Engineer: The target is pseudouridine synthase, with this sequence: MNSNKNSSRRRLEGKNSKPLSRKPSNKRTSKKDSSKSSQSSQTNSSTGIRLNKYIANSGVCSRREADTYIEHGSVKVNGKLVTEMGYKVQPDDVVQFDGTSITPEQKRYILLNKPKNYITTMDDDRGRKTVMDLVSNASKERIYPVGRLDRNTTGLLLFTNDGDLAKKLTHPKHNVRKLYHASLDRKLDLKDLEKLRGEVIIEGRKVFIDAVSYVDGQPKTEIGIEIHSGRNRIVRKIFEHVGYKVNKLDRVIFAELTKKNLPRGRWRALTNQEVSNLQMMK

The starting design is a 64-residue minibinder: DREILEAIDSMMERMAEIYEFMLEEARAAGNKGNREKEKALERIIGILQDMMDTLEEMMERADQ

Structure prediction before any mutation:
């Protein structure tokens, strides 16, 4: 984990003040309908993938490096040298890099039920165990976690090589649903639960809690809390604000993904439907 | 102020694009076996995530 994060994770203070309502109120401006109704045909002027991105998606180099290779004449499309930066690769195009045909890598979507004591990083200078050790055999393509979970937090963590999806799920405007199960050091008094349902201010910032409740059929130490904030340790800070220590914290829902059929420490690929749903999410 | 919210929103969009770009750079480095570059880019990615979180907080403060 990078200890140089000097800002508290973003707080939900002042955000359109309505729990989750900012996303529902924004839905009528979304273009979500267009993907189902309008993408049945392609136009010549705006279709295709920029050549540099196509090359980068094949895994041979980065987009920046691809620009250099294109300018220097290392790239052919359909047997013809292409040096223009704005070329858009069409579905039937054959792209060659140094004489070898290339295609985009297969997209992978891997869901891990992260166990305790693993850090969310590619590698750790201090030799600590990382989540990458747990998904090392999930694909031949390099995949990266979407977001992070603290070392002591367990639960759902998504990995992908789909940069567009990673960007979407990381951007706060998409209001990705996160549900946690917190196990507290003692029973949560009803009055403190009600405080969490009201206005909560932590470190001078308003914090939006989308929902909080006791977990049905369990002791009142077991709390379900839904948020969309990505701030580091925000759930722990929320409970500390009302005087409780979080002994265990488990992310049980991420977007629409659940722990169904996914034991602690194990991973699975997303289904095609799950991928489609994430791609169509607003 | 509406202009401030629009400026922060624009910065957020730009940072999300840079985040995608940095993921791509990290993958390219890893594919070439350059583990040190890949690790450095992962640290930069973490910083970008923190900055996007901070900008979201600033948007909420400016929302009047």
């Amino acid at each position: 984990m990078n200890s140089n994060k000097n800002s508290s994770r973003r707080r939900l203070e002042g955000k359109n003040s309505k729990p989750l309502s900012r996303k529902p109120s924004n839905k009528r401006t979304s273009k979500k309908d267009s993907s189902k109704s309008s993408q049945s045909s392609q136009t010549n002027s705006s279709t295709g993938i920029r050549l540099n991105k196509y090359i980068a998606n094949s895994g041979v180099c980065s987009r920046r490096e691809a620009d250099t290779y294109i300018e220097h004449g290392s790239v052919k499309v359909n047997g013809k040298l292409v040096t223009e930066m704005g070329y858009k690769v069409q579905p039937d195009d054959v792209v060659q890099f140094d004489g070898t045909s290339i295609t985009p890598e297969q997209k992978r979507y891997i869901l891990l039920n992260k166990p305790k004591n693993y850090i969310t990083t590619m590698d750790d200078d201090r030799g600590r165990k990382t989540v990458m050790d747990l998904v090392s055999n999930a694909s031949k393509e390099r995949i990266y976690p979407v977001g992070r979970l603290d070392r002591n937090t367990t639960g759902l963590l998504l990995f992908t090589n789909d940069g567009d999806l990673a960007k979407k799920l990381t951007h706060p405007k998409h209001n990705v649903r996160k549900l946690y199960h917190a196990s507290l050091d003692r029973k949560l008094d009803l009055k403190d639960l009600e405080k969490l349902r009201g206005e909560v201010i932590i470190e001078g910032r308003k914090v939006f809690i989308d929902a909080v409740s006791y977990v049905d059929g369990q002791p009142k130490t077991e709390i379900g809390i839904e948020i969309h904030s990505g701030r580091n340790r925000i759930v722990r800070k929320i409970f500390e604000h009302v005087g409780y220590k979080v002994n265990k914290l488990d992310r049980v829902i991420f977007a629409e993904l659940t722990k169904k059929n996914l034991p602690r420490g194990r991973w699975r690929a997303l289904t095609n439907q799950e991928v489609s749903n994430l791609q169509m999410m607003k | 102020d509406r202009e401030i919210l629009e400026a922060i929103d624009s910065m957020m969009e730009r940072m999300a694009e840079i985040y995608e770009f940095m993921l791509e750079e990290a993958r390219a480095a890893g594919n070439k076996g350059n583990r040190e570059k890949e690790k450095a880019l992962e640290r930069i990615i973490g910083i970008l995530q923190d900055m996007m979180d901070t900008l979201e907080e600033m948007m909420e403060r400016a929302d009047q």

How does it sit?

Analyst: It lays two helices against the target. Helix 1 runs from target H171 and K167 toward Y144 and the stretch around R63. Helix 2 passes target M122, R148 and R231, often pairing opposite charges. These structures, and every effect on binding discussed here, are computed predictions rather than measurements.

Engineer: What happens with A28->I in helix 1 and E38->I in helix 2?

Analyst: The mutant is a poorer predicted binder. I28 keeps alanine's packing against target C61 and S62 and adds G59. I38, however, gives up a salt bridge to target R142 and a hydrogen bond to Y144, and only grazes M122 and D123. Those lost polar contacts may be the cost, though either substitution could contribute.

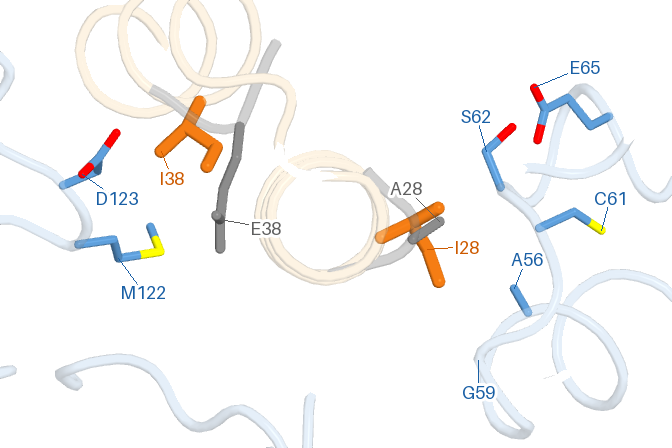
A28->I and E38->I near target C61, S62, M122 and D123, with old side chains gray, new ones orange and target residues blue. These views use one predicted model apiece and draw its polar contacts as dashes; the text follows the consensus of the predictions, so the two can differ.

Engineer: And E24->R with E60->R, one in each helix?

Analyst: That pair is computed to be strongly unfavorable, with no reliable placement on the target. In the starting design, E24 binds both the side chain and backbone of target R63, while E60 rests on target F208. An arginine facing R63 would plausibly be repelled, but the pair does not isolate that effect.

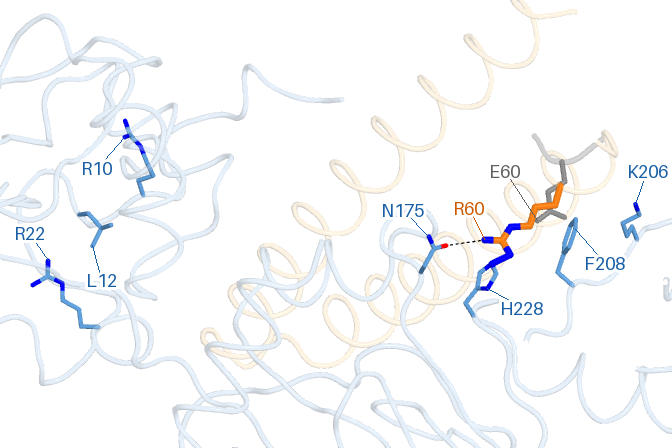
E60->R with target K206, F208 and H228.

Engineer: How about E25->K in helix 1 and E57->Q in helix 2?

Analyst: Predicted binding is essentially unchanged. Position 25 stays against target S62 but trades a salt bridge with R64 for one with E65, so this patch seems able to accommodate either charge. Q57 lies against target R231, as the glutamate does. The starting design remains the current lead.

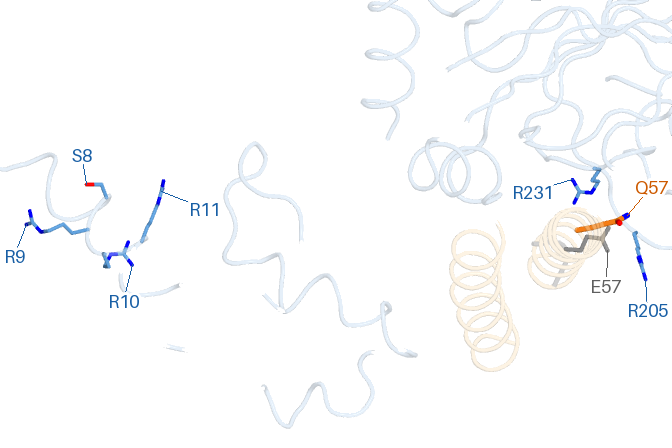
E57->Q with target R205 and R231.

Engineer: What about E17->L in helix 1 with E38->F?

Analyst: This is a much poorer predicted binder, and its position is uncertain. E17 only brushes target K167, whereas E38 engages R142 and Y144. Phenylalanine cannot replace that salt bridge and hydrogen bond, which makes position 38 the likelier culprit.

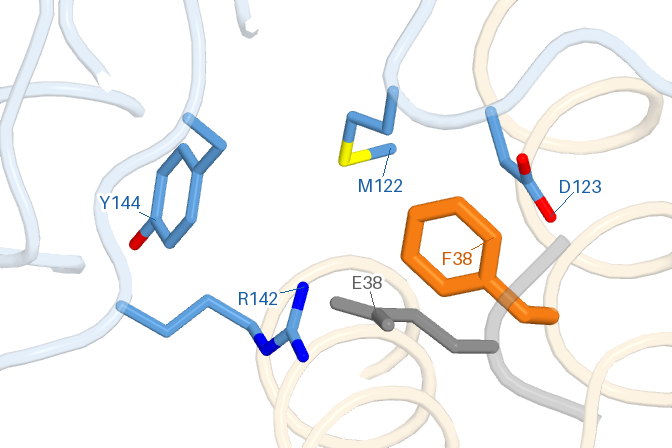
E38->F with target M122, D123, R142 and Y144.

Engineer: What does Y19->T do alone, in helix 1?

Analyst: It is computed to be highly unfavorable, leaving no dependable pose. Y19 lies across target A166, K167 and T170 and hydrogen-bonds to T170. Threonine also has a hydroxyl, but is probably too short to place it there or cover the same surface.

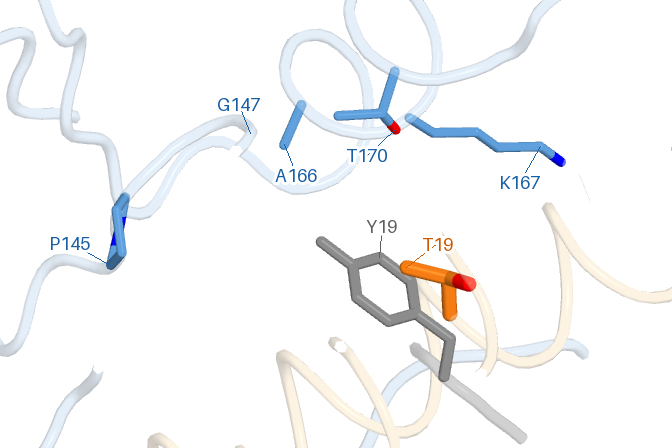
Y19->T with target A166, K167 and T170.

Engineer: And E24->N together with E57->D?

Analyst: The result is a poorer predicted binder. D57 forms a salt bridge with target R231. The shorter, neutral N24 loses glutamate's salt bridge and backbone hydrogen bond to target R63, and makes only glancing contact nearby. I infer that the loss at 24 outweighs any gain at 57.

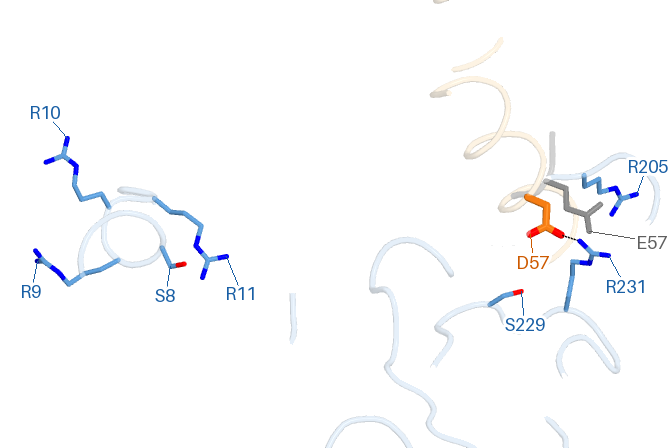
E57->D with target R205, S229 and R231.

Engineer: What comes of L23->V and E25->Q, both in helix 1?

Analyst: Together they are computed to be very unfavorable, and the binder has no convincing placement. L23 normally leans on target Y144, and E25 contacts target S62 and R64. Since lysine is tolerated at 25 in another mutant, I suspect the valine, which has less reach and suits a helix less well.

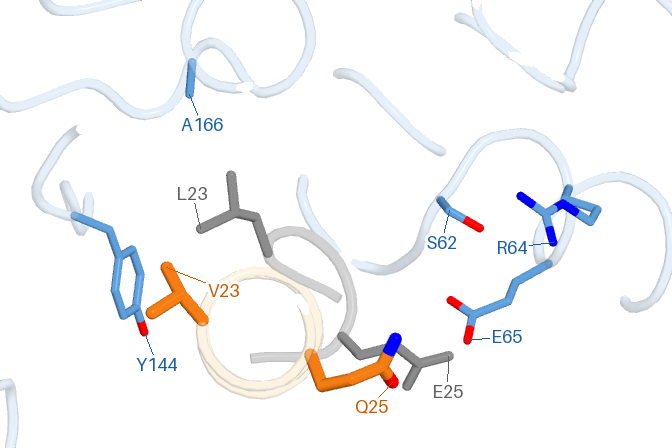
L23->V and E25->Q with target S62, R64, E65, Y144 and A166.

Engineer: And L23->A by itself?

Analyst: It too is a far poorer predicted binder, without a trustworthy pose. This isolates position 23. Alanine favors helices, so the likely problem is the loss of nonpolar bulk against target Y144, which would also fit the valine result.

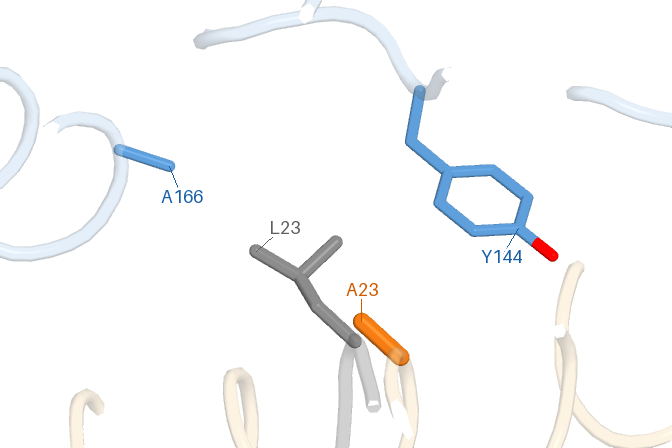
L23->A with target Y144 and A166.

Engineer: What about E42->M in helix 2?

Analyst: That gives a much better predicted binder, which becomes the current lead. E42 touches target T121 and M122 and hydrogen-bonds to the M122 backbone. M42 drops that bond and packs against M122 and Y144. A flexible, nonpolar side chain probably suits those neighbors better than a charge that is costly to bury. The pose shifts, and binder E38 now packs against the same two residues.

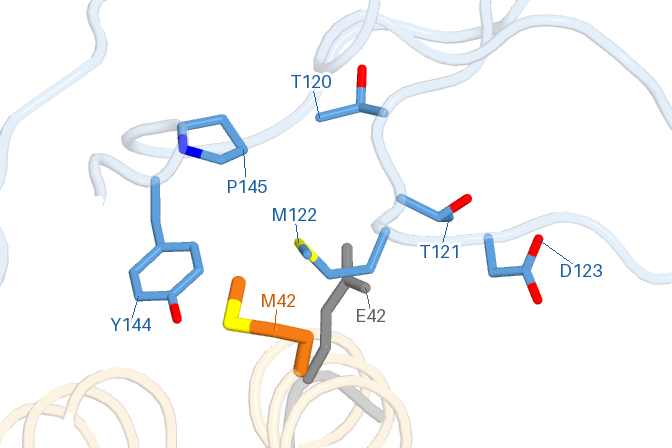
E42->M with target T121, M122 and Y144.

Engineer: On that lead, what do E17->P and E25->L do?

Analyst: They are computed to be strongly unfavorable. The binder adopts a different pose, in which neither new residue holds a consistent target contact. Gone are E17's salt bridge to target K167 and E25's links to S62 and R64. Proline lacks the backbone NH a helix needs and may distort helix 1, though the leucine could share the blame.

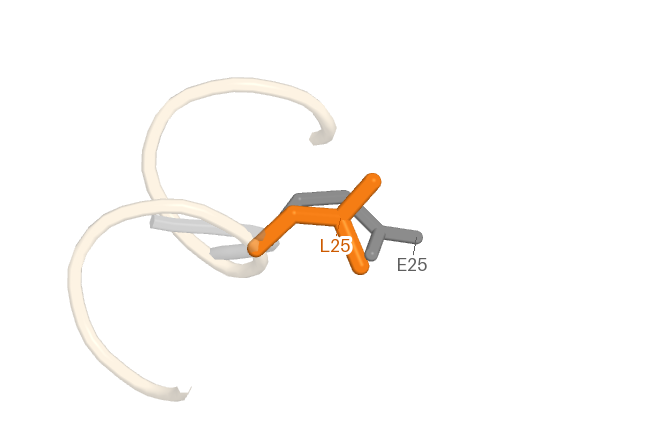
E25->L, with the old binder laid onto the new pose and no target residue near enough to draw.

Engineer: How does E20->K in helix 1 fare with E38->D?

Analyst: It makes a far poorer predicted binder. K20 swaps a salt bridge with target K167 for one with D164, but sits near the positive target K53. D38 keeps the polar links to target R142 and Y144 while losing its packing on M122 and Y144. In the shifted pose, binder E24 also loses its hydrogen bond to target R63. Both charge repulsion and reduced packing may matter.

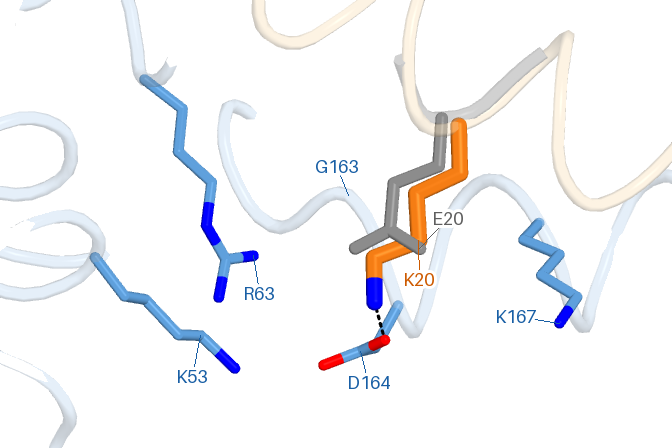
E20->K with target K53, D164 and K167.

Engineer: And G30->N in helix 1 with E57->L?

Analyst: The pair is computed to be about neutral and is not carried forward. N30 hydrogen-bonds to and packs against target R142, which glycine reaches through its backbone. L57 gives up the current lead's salt bridges to target R205 and R231, retaining contact with R205. Either those bridges add little or N30 compensates.

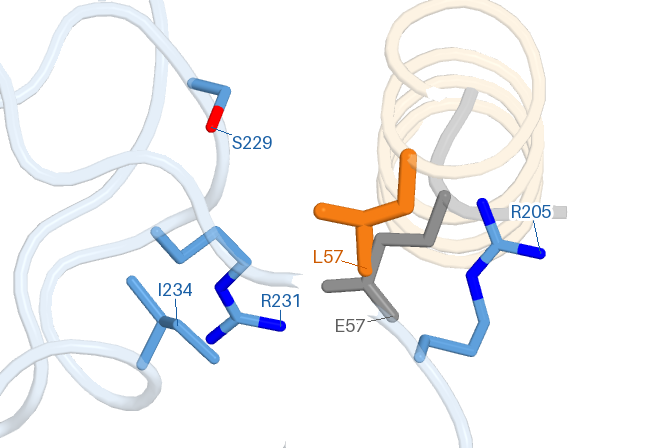
E57->L with target R205, S229 and R231.

Engineer: What about the helix 1 neighbors E20->L and F21->H?

Analyst: This mutant is a better predicted binder and takes over as the current lead. L20 forfeits the salt bridge to target K167, but keeps packing on G163 and K167, adds R63, and removes a negative charge beside D164. Leucine may suit this mixed-charge patch by lying along the side chains' carbon stems. H21 rests against target R64, which phenylalanine scarcely reaches in the preceding lead. The credit cannot be divided between them.

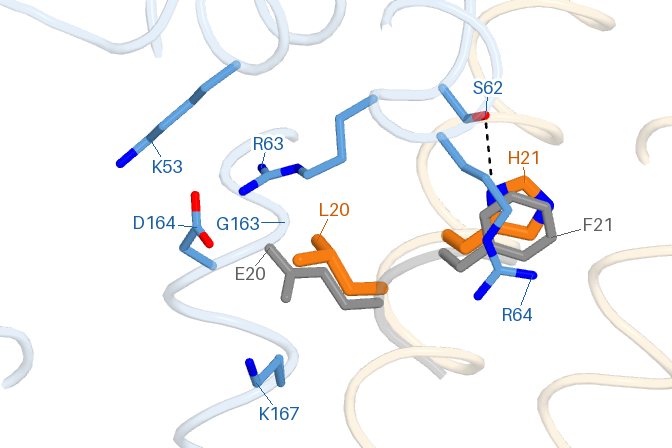
E20->L and F21->H with target R63, R64, G163, D164 and K167.

Engineer: What follows from D50->K and M59->Y in helix 2?

Analyst: The mutant is neither a better nor a poorer predicted binder, so the current lead stays. K50 replaces a salt bridge to target R148 with a like-charge pairing. Y59 just skims target S21 and R22, where methionine has no stable contact. The contacts do not explain why reversing that charge seems to cost so little.

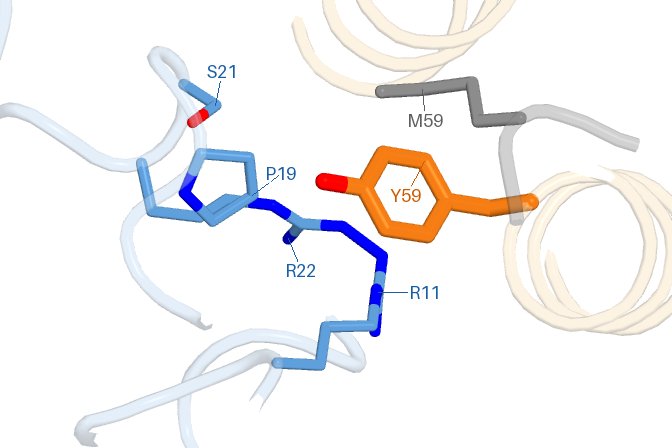
M59->Y with target S21 and R22.

Engineer: And N31->A in helix 1 with E60->D?

Analyst: The combination is computed to be markedly unfavorable. N31 hydrogen-bonds to target E105 and the backbone of G59, and alanine can do neither. D60 still packs against target F208. That points toward position 31, whose amide may anchor the end of helix 1, although the shorter side chain at 60 is not cleared.

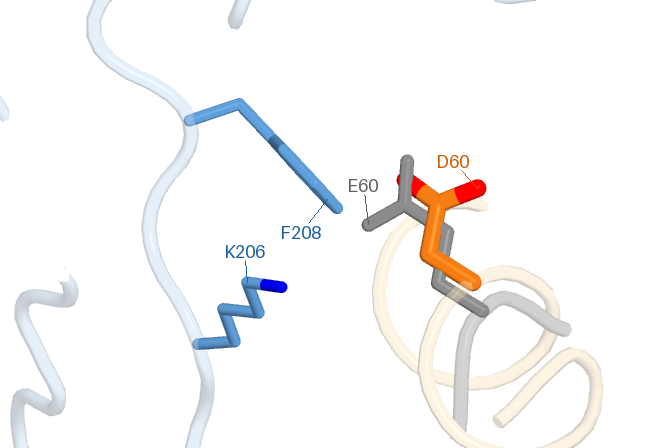
E60->D with target K206 and F208.

Engineer: What about L23->F with G46->W in helix 2?

Analyst: They yield a better predicted binder, now the current lead. F23 keeps leucine's contact with target Y144 and extends to N161, D162, G163 and A166. W46 packs against target P145 and R148, where glycine hardly makes contact. With a shift in pose, both rings appear to fill unused space, though neither is assessed alone.

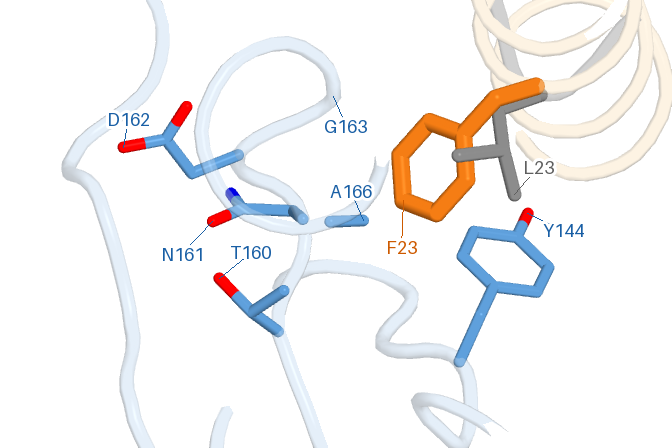
L23->F with target Y144, N161, D162, G163 and A166.

Engineer: Which design is best overall?

Analyst: That one, carrying E20->L, F21->H, L23->F, E42->M and G46->W. It is a far better predicted binder than the start, with a confidently modelled interface. Its sequence is: DREILEAIDSMMERMAEIYLHMFEEARAAGNKGNREKEKALMRIIWILQDMMDTLEEMMERADQ

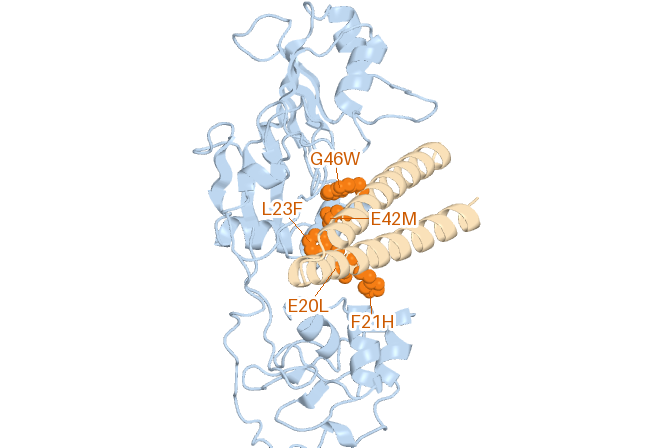
The whole final complex, with the target pale blue, the binder pale orange and side chains that differ from the start as orange spheres.

Engineer: So what does this target want from a binder?

Analyst: The predictions favor substantial nonpolar side chains around target M122, Y144 and A166. The clearest evidence, from single substitutions, is for methionine at binder position 42, tyrosine over threonine at 19, and bulk at 23. F23 with W46, and L20 with H21, are favored as pairs.

Around that packing, they favor keeping binder E24 for target R63, E38 for target R142 and Y144, and N31 for target G59 and E105, although that evidence comes from double mutants. Binder positions 25, 50 and 57 can each change charge without a net predicted loss in at least one pairing, so a salt bridge alone does not mark a residue as essential. The predictions argue against shrinking 19 or 23 and, less directly, against positive charge at 20 or 24, replacing E60, or putting proline within helix 1.